# Editing a minibinder against a YgiT-type zinc finger protein

The target is a YgiT-type zinc finger protein from Pseudomonadota.

Target sequence: MESHEQEAAVCSNCGSPKLEWARVRSAFWHQDTLVVVEDIPALVCDKCQERHYDDQTVVALDLMRGEGFPAEGATGELRVPVFAFGHRARPKVES

Starting binder: RFYRFPIYDLVERYFPERAEEIEELLRALLRAPDEEEFRRYAEEVYDILEEEDNPEAFEIMRNRIIRIYRYLFR

Predicted starting complex, target first:
């Protein structure tokens, strides 16, 4: 069984000892709305990019999800292009 | 101590067949106004998890719920 709780000596996914602190971004679907949480502190594996959250951070993410991302709490907006599956800018060449 | 997954991701990973049901209870648990309501919803979650017969995943979930509790009501 994969470990989901680990002291940060090595990456929990690949075993690499090269873990670096970073500020990361996550996107969540909440009901019909795409929500982005940015500036999340995480210990990130240099090799496989697996993210490791300390207990304060993971609880904060849990609580934000439970709160439901009320619009008055938003600190910004991102413009996100949406593509239908199979619609490409470069159509097939027909013979 | 470090964790890979927020609690909703744990639910989807370990209890996919019951995920919607558990997530509904977690929404209520995470918004609970006091300790009594929190414990009530936590017990409902635990009842479902006991039915799933996965003691390792149950302990992972229980430990996370206890950590959330301590953060909210410490």
């Amino acid at each position: 069984m994969e470990s989901h709780e680990q002291e940060a000596a090595v990456c929990s996914n690949c075993g690499s000892p090269k873990l670096e602190w970073a500020r990361v971004r996550s996107a969540f679907w909440h009901q019909d709305t795409l929500v982005v949480v940015e500036d999340i502190p995480a210990l990130v594996c240099d090799k496989c990019q697996e993210r490791h959250y300390d207990d304060q951070t993971v609880v904060a993410l849990d609580l934000m999800r439970g709160e439901g991302f009320p619009a008055e709490g938003a600190t910004g907006e991102l413009r996100v292009p949406v593509f239908a599956f199979g619609h490409r800018a470069r159509p097939k060449v027909e013979s | 101590r470090f964790y890979r997954f927020p609690i909703y991701d744990l639910v989807e990973r370990y209890f996919p067949e019951r995920a919607e049901e558990i997530e509904e209870l977690l929404r209520a648990l995470l918004r609970a106004p006091d300790e009594e309501e929190f414990r009530r919803y936590a017990e409902e979650v635990y009842d479902i998890l006991e039915e799933e017969d996965n003691p390792e995943a149950f302990e992972i979930m229980r430990n996370r719920i206890i950590r959330i509790y301590r953060y909210l009501f410490r």

All structures and binding changes here were computed, not measured, with each outcome reflecting how a structure prediction model scored the interface.

## The binder's N-terminal loop and neighboring helices

Tyr3Met made a far poorer predicted binder than the starting design, the initial reference. The binder's loop residue Tyr3 had rested against target Glu5, Asp54, Asp55 and Val58, with a backbone hydrogen bond to Tyr53. The mutant could not be placed reliably, suggesting that a flexible methionine substitutes badly for a ring here.

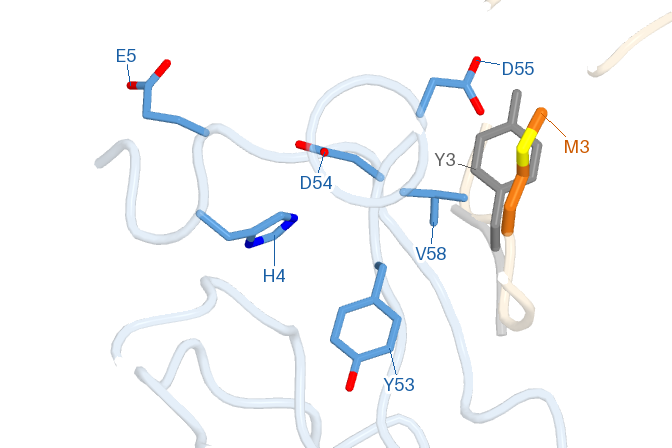
Tyr3Met near target Tyr53, Asp55 and Val58, with the old side chain gray, the new one orange and target residues blue. Here and below, any dashes link polar atoms that lie close in one sampled model; the text goes by what most predictions agree on, which may be fewer bonds.

Asp9Glu left predicted binding essentially unchanged. Binder Asp9, in helix 1, had no consistent partner, and the longer glutamate only grazed target Phe28. The edit was not kept.

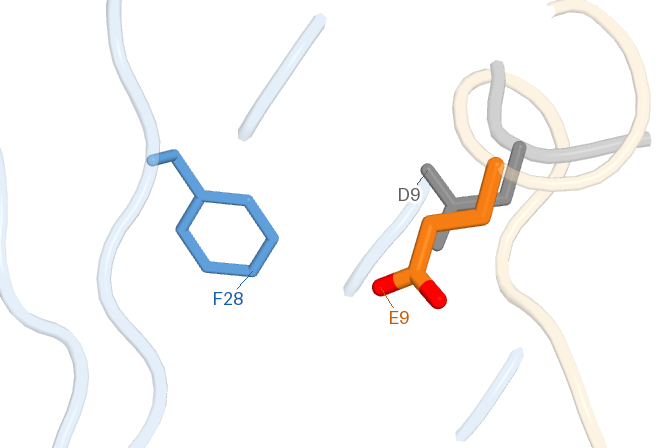
Asp9Glu beside target Phe28.

With Leu10Lys + Leu30Phe, predicted affinity decreased sharply. Binder Leu10 in helix 1 had touched target His4, and Leu30 in helix 2 had met Asp62 and Gly66. The added charge or bulk may have interfered, but no dependable complex emerged to show which.

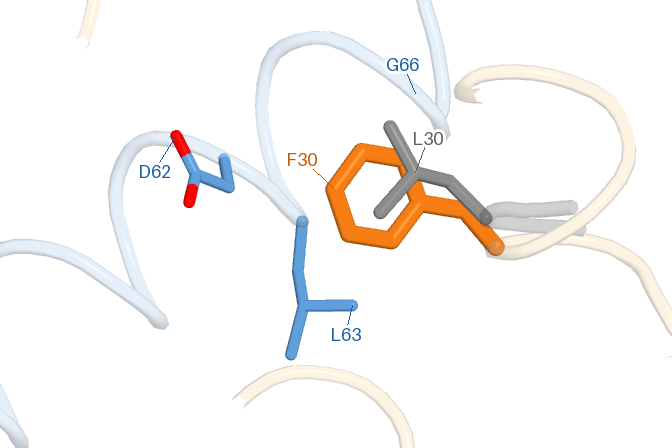
Leu30Phe, overlaid on the earlier pose, with target Asp62, Leu63 and Gly66.

Phe5Leu + Tyr8Phe + Arg31Asn + Arg64Phe was far inferior by the score, and its placement was uncertain. Binder Phe5 and Tyr8 had leaned on target His4 and Arg65, respectively. Arg31 had hydrogen-bonded to the target backbone at Gly66 and Glu67, while Arg64, in helix 4, had paired with Asp62. Phenylalanine cannot form that salt bridge, one possible cause among several.

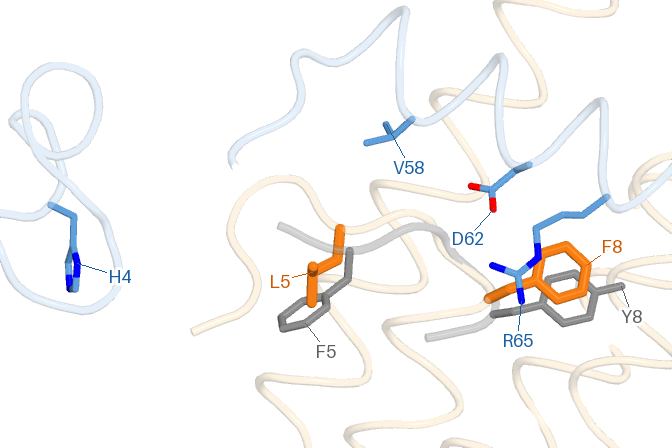
Tyr8Phe and Phe5Leu with target His4, Asp62 and Arg65.

Tyr8Phe alone made no appreciable difference to predicted binding and was set aside. The helix 1 ring still lay against target Arg65, so its hydroxyl seemed dispensable. Binder Asp9 gained a salt bridge to Arg65, and Leu30 reached Leu63, without evident benefit.

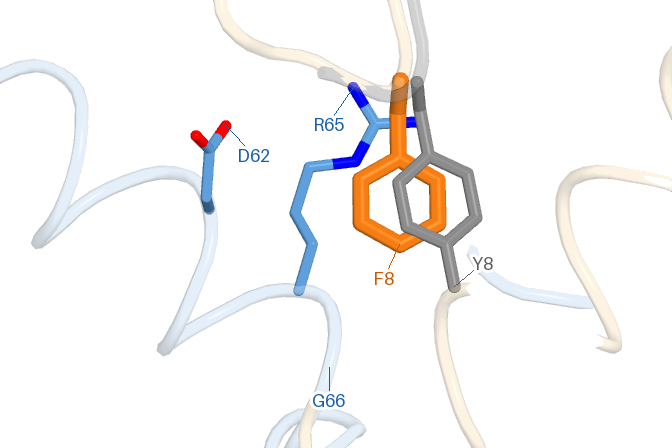
Tyr8Phe near target Asp62, Arg65 and Gly66.

Predicted binding was greatly reduced by Tyr8Asp + Tyr14Glu + Ile60Leu + Arg67Ala. The edits removed the helix 1 rings that had met target Arg65, Met1 and His4, along with binder Arg67's salt bridge to Asp55 and contact with Val59. Ile60 had been peripheral. No convincing arrangement was found, and the effects could not be separated.

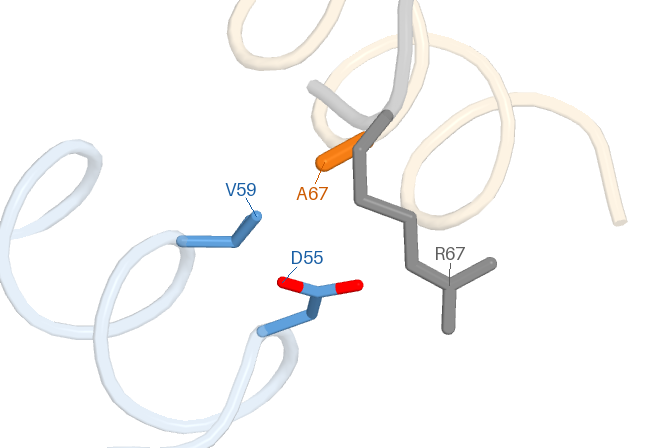
Arg67Ala opposite target Asp55 and Val59.

Phe2Pro + Phe5Arg + Tyr8Asp + Arg67Glu was also a much poorer predicted binder, with no trustworthy pose. Binder Phe2 had nestled among target residues including Trp21, Leu43, His52 and Tyr53. Proline lacks both its aromatic ring and a backbone NH, while Glu67 would bring negative charge toward target Asp55. Either could have hurt, as could losing the rings at positions 5 and 8.

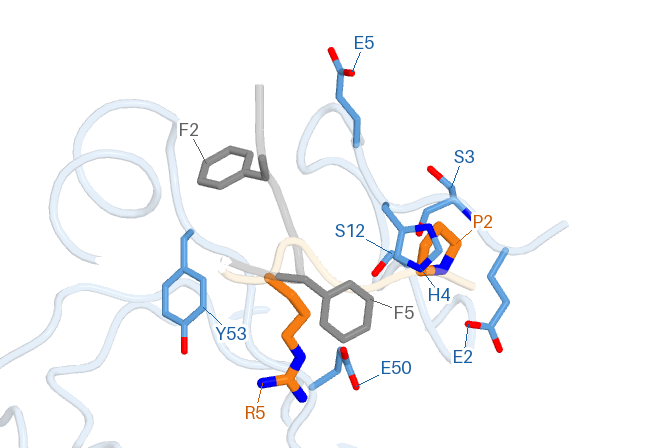
Phe2Pro and Phe5Arg, overlaid on the earlier pose, with target His4, Glu5 and Tyr53.

Tyr3His + Glu23Ala increased predicted affinity and became the reference. Binder His3 retained the backbone bond to target Tyr53 and the contact with Val58, and added a hydrogen bond to Asp55. A compact polar ring plausibly suits this acidic edge. Binder Asp9 also paired with target Arg65. Position 23, in helix 2, had no regular target contact before or after, but its contribution was not isolated.

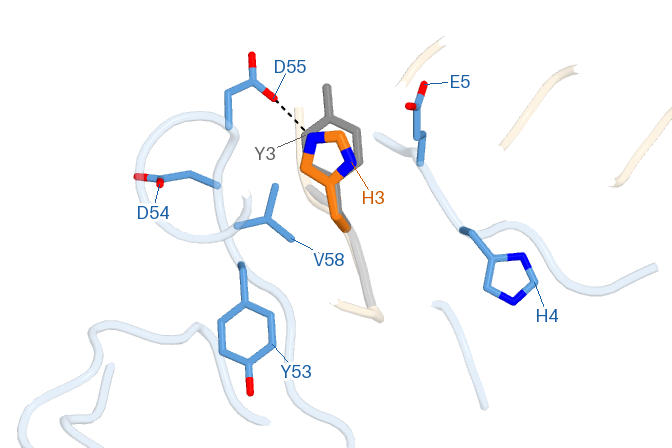
Tyr3His with target Tyr53, Asp55 and Val58.

## Around the target's Asp55 to Glu67 helix

Arg31Tyr was far inferior to this reference by the score. In helix 2, arginine had touched target Gly66, and tyrosine added contact with Glu67 and a hydrogen bond to its backbone. However, binder Ile68 lost Val59 and Asp62, and Leu72 lost Leu63. The local gain apparently came at the expense of helix 4's fit.

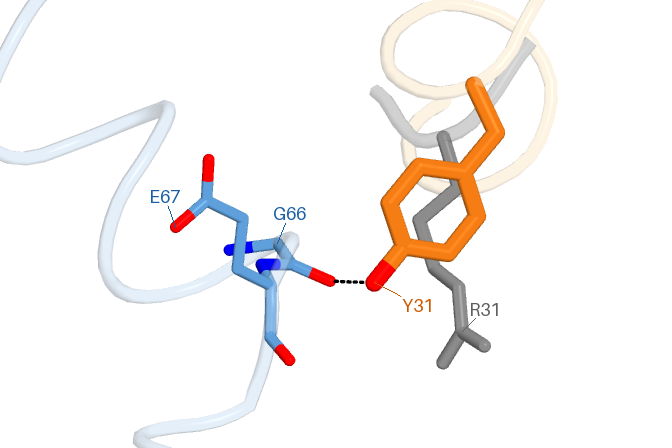
Arg31Tyr beside target Gly66 and Glu67.

For Arg1Lys + Phe2Trp + Pro6Trp + Leu30Arg, predicted affinity decreased steeply, and the binder's position was unresolved. Binder Arg1 had formed a salt bridge with target Glu5, Phe2 had occupied the Trp21 and Leu43 pocket, and Pro6 and Leu30 had touched Leu61 and Gly66, respectively. Three of the replacements were larger, so crowding is a reasonable guess.

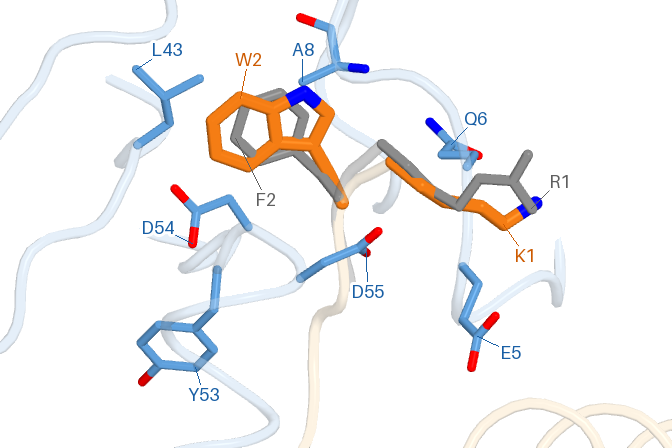
Phe2Trp and Arg1Lys near target Glu5, Leu43 and Tyr53.

Tyr8Phe, now on the His3 and Ala23 background, improved predicted binding and was carried forward. The ring covered target Gly66 as well as Arg65, and binder Leu30 regained Asp62, although the loop lost contacts with target Glu5 and Gln6. Dropping the hydroxyl may have let the ring settle closer. Since this edit had been neutral earlier, its value seemed to depend on context.

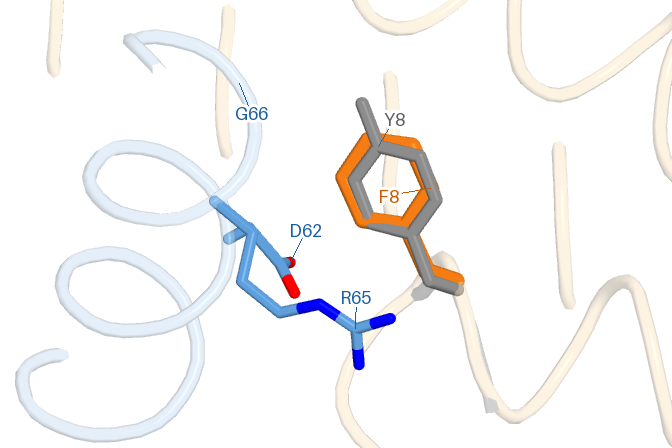
Tyr8Phe against target Asp62, Arg65 and Gly66.

Predicted binding stayed about the same with Glu56Lys, which was not retained. Neither side chain at this helix 4 position engaged the target consistently, which probably explains why reversing the charge mattered so little.

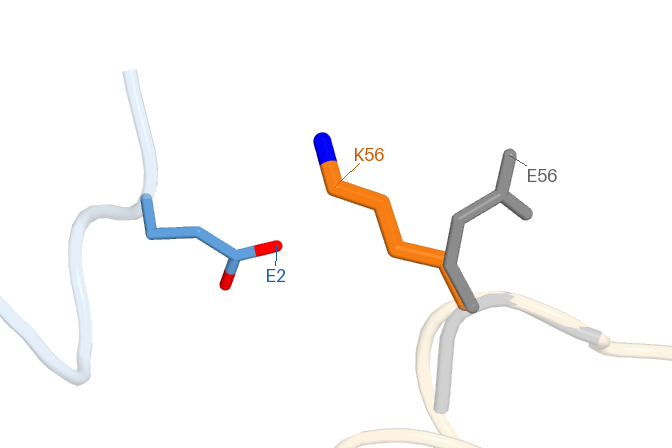
Glu56Lys with target Glu2.

Pro6Gly + Ile60Glu + Asn63Arg + Arg67Leu gave a better predicted binder, which became the reference. Binder Leu67 gave up the salt bridge to target Asp55 but still lay against Asp55 and Val59, and Tyr71 traded Leu63 for Asp55 and Gln56. In the loop, Gly6 only brushed Val58 and Asp62, where proline had met Leu61. Positions 60 and 63 in helix 4 remained without stable target contacts. Leucine may suit the nonpolar Val59 surface, but no single edit could be credited.

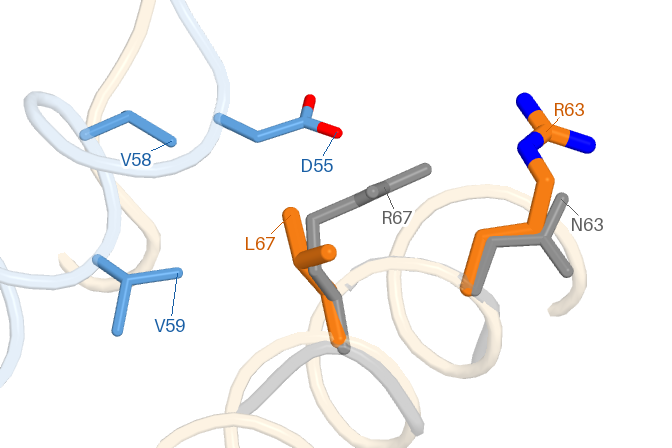
Arg67Leu and Asn63Arg near target Asp55, Val58 and Val59.

## Target Glu50, Asp62 and their surroundings

Arg4Gln + Ile7Tyr + Arg64Glu + Ile68Val greatly reduced predicted binding. In the binder's loop, Gln4 hydrogen-bonded to target Ser12 and Glu50 but lost arginine's salt bridge to Glu50. Glu64 put a negative charge beside target Asp62, replacing another salt bridge, and the shorter Val68 lost Val59. Tyr7 preserved the backbone bond to Asp62. Poorer charge matching probably contributed, though these edits were only tested together.

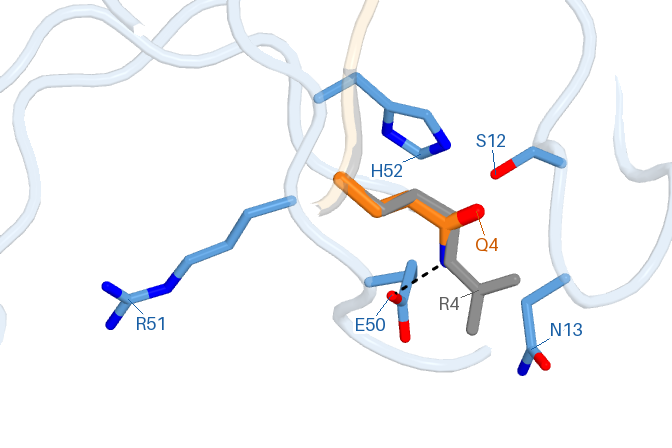
Arg4Gln with target Ser12, Asn13 and Glu50.

Leu30Trp produced a much poorer predicted binder. Leucine had fitted against target Asp62, Leu63 and Gly66, whereas tryptophan left Asp62 and reached Glu67. Binder Arg31 lost its hydrogen bond to the Gly66 backbone, Ile68 lost Asp62, and Tyr71 lost Asp55. The indole was probably too large for this spot, disturbing both helix 2 and helix 4.

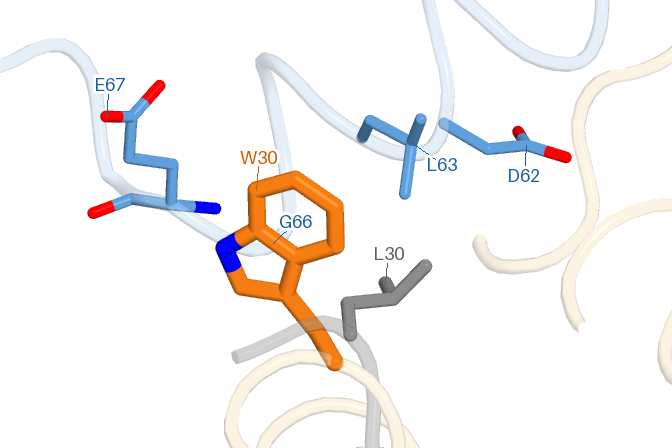
Leu30Trp against target Asp62, Leu63, Gly66 and Glu67.

Predicted affinity decreased markedly with His3Met + Arg4Tyr. Binder Met3 lost the hydrogen bonds to target Tyr53 and Asp55. Tyr4 left Glu50 for a patch including Phe28, Val58 and Leu61, and hydrogen-bonded to Asp62. The pose shifted, and binder Phe2 came away from Trp21, Leu43 and Tyr53. The new contacts apparently could not replace the loop's original anchoring.

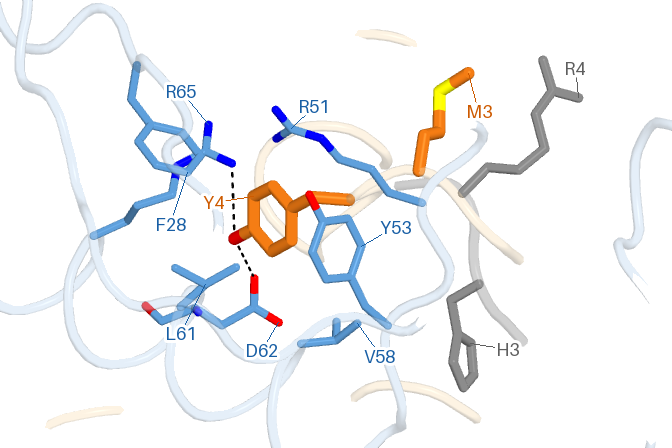
Arg4Tyr and His3Met, with the old binder overlaid on the new pose, near target Phe28, Tyr53 and Asp62.

Ile7Leu + Phe8Trp + Arg31Gln + Tyr71Lys was inferior by the score. In helix 1, Leu7 kept the backbone bond to target Asp62, and Trp8 added contact with that residue. But binder Gln31 lost target Glu67, and Lys71 retained only Val59 from tyrosine's contacts with Asp55, Gln56 and Val59. Those losses may have outweighed the larger ring's extra reach.

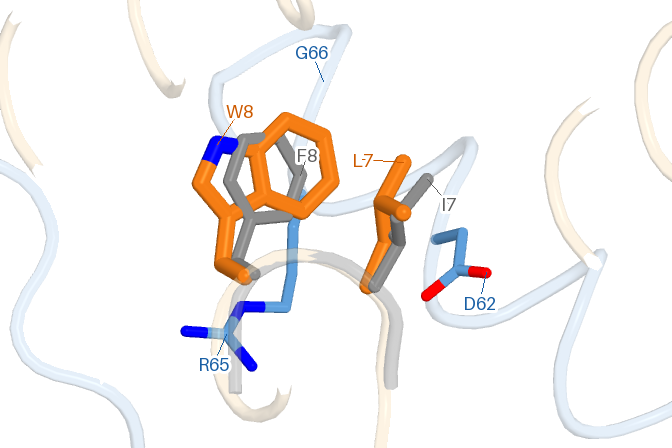
Phe8Trp and Ile7Leu with target Asp62, Arg65 and Gly66.

Arg64Tyr reduced predicted binding. Tyrosine still touched target Val58 and hydrogen-bonded to its backbone and to Asp62, but the salt bridge disappeared, as did binder Ile68's contact with Asp62. Neutral hydrogen bonds seemed an incomplete substitute for a positive charge.

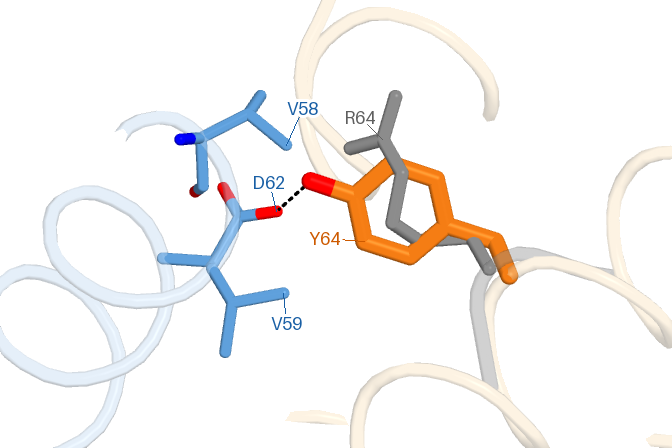
Arg64Tyr near target Val58, Val59 and Asp62.

## What this target wants

The best design carried Tyr3His + Pro6Gly + Tyr8Phe + Glu23Ala + Ile60Glu + Asn63Arg + Arg67Leu. It was far superior to the start by the score, with a confidently modelled interface.

Final binder: RFHRFGIFDLVERYFPERAEEIAELLRALLRAPDEEEFRRYAEEVYDILEEEDNPEAFEEMRRRIILIYRYLFR

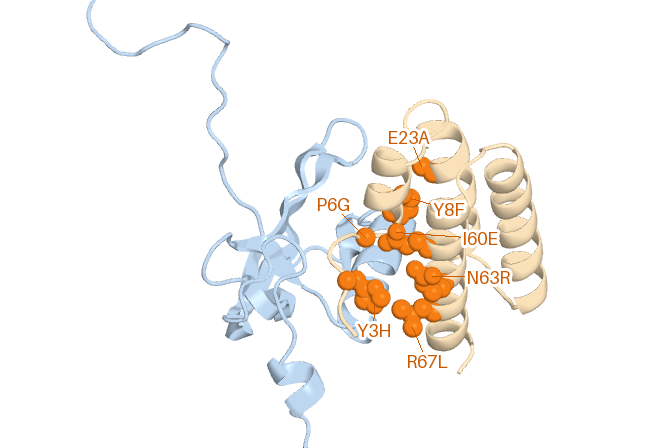
The final complex, with the target pale blue, the binder pale orange and side chains that differ from the start as orange spheres.

In the binder's loop, the predictions favor Phe2 in the target's Trp21 and Leu43 pocket, a polar ring at position 3 bonding to Asp55, and Arg4 paired with Glu50. Support for Phe2 and Arg4 comes from contacts and combined edits only.

Along the target helix, they favor binder Arg64 and the Ile7 backbone holding Asp62, with Phe8 over Arg65 and Gly66 and Asp9 pairing with Arg65. In helix 2, they prefer a modestly sized Leu30 and an Arg31 that can reach the target backbone at Gly66 and Glu67. Binder Leu67, Ile68, Tyr71 and Leu72 supply the largely nonpolar cover for target Val59 and Leu63, so position 67 need not be charged.

The predictions argue against methionine at position 3, aromatic bulk at 30 or 31, and losing the positive charge at 64. Extra contacts at one position were a poor trade when established ones elsewhere came loose.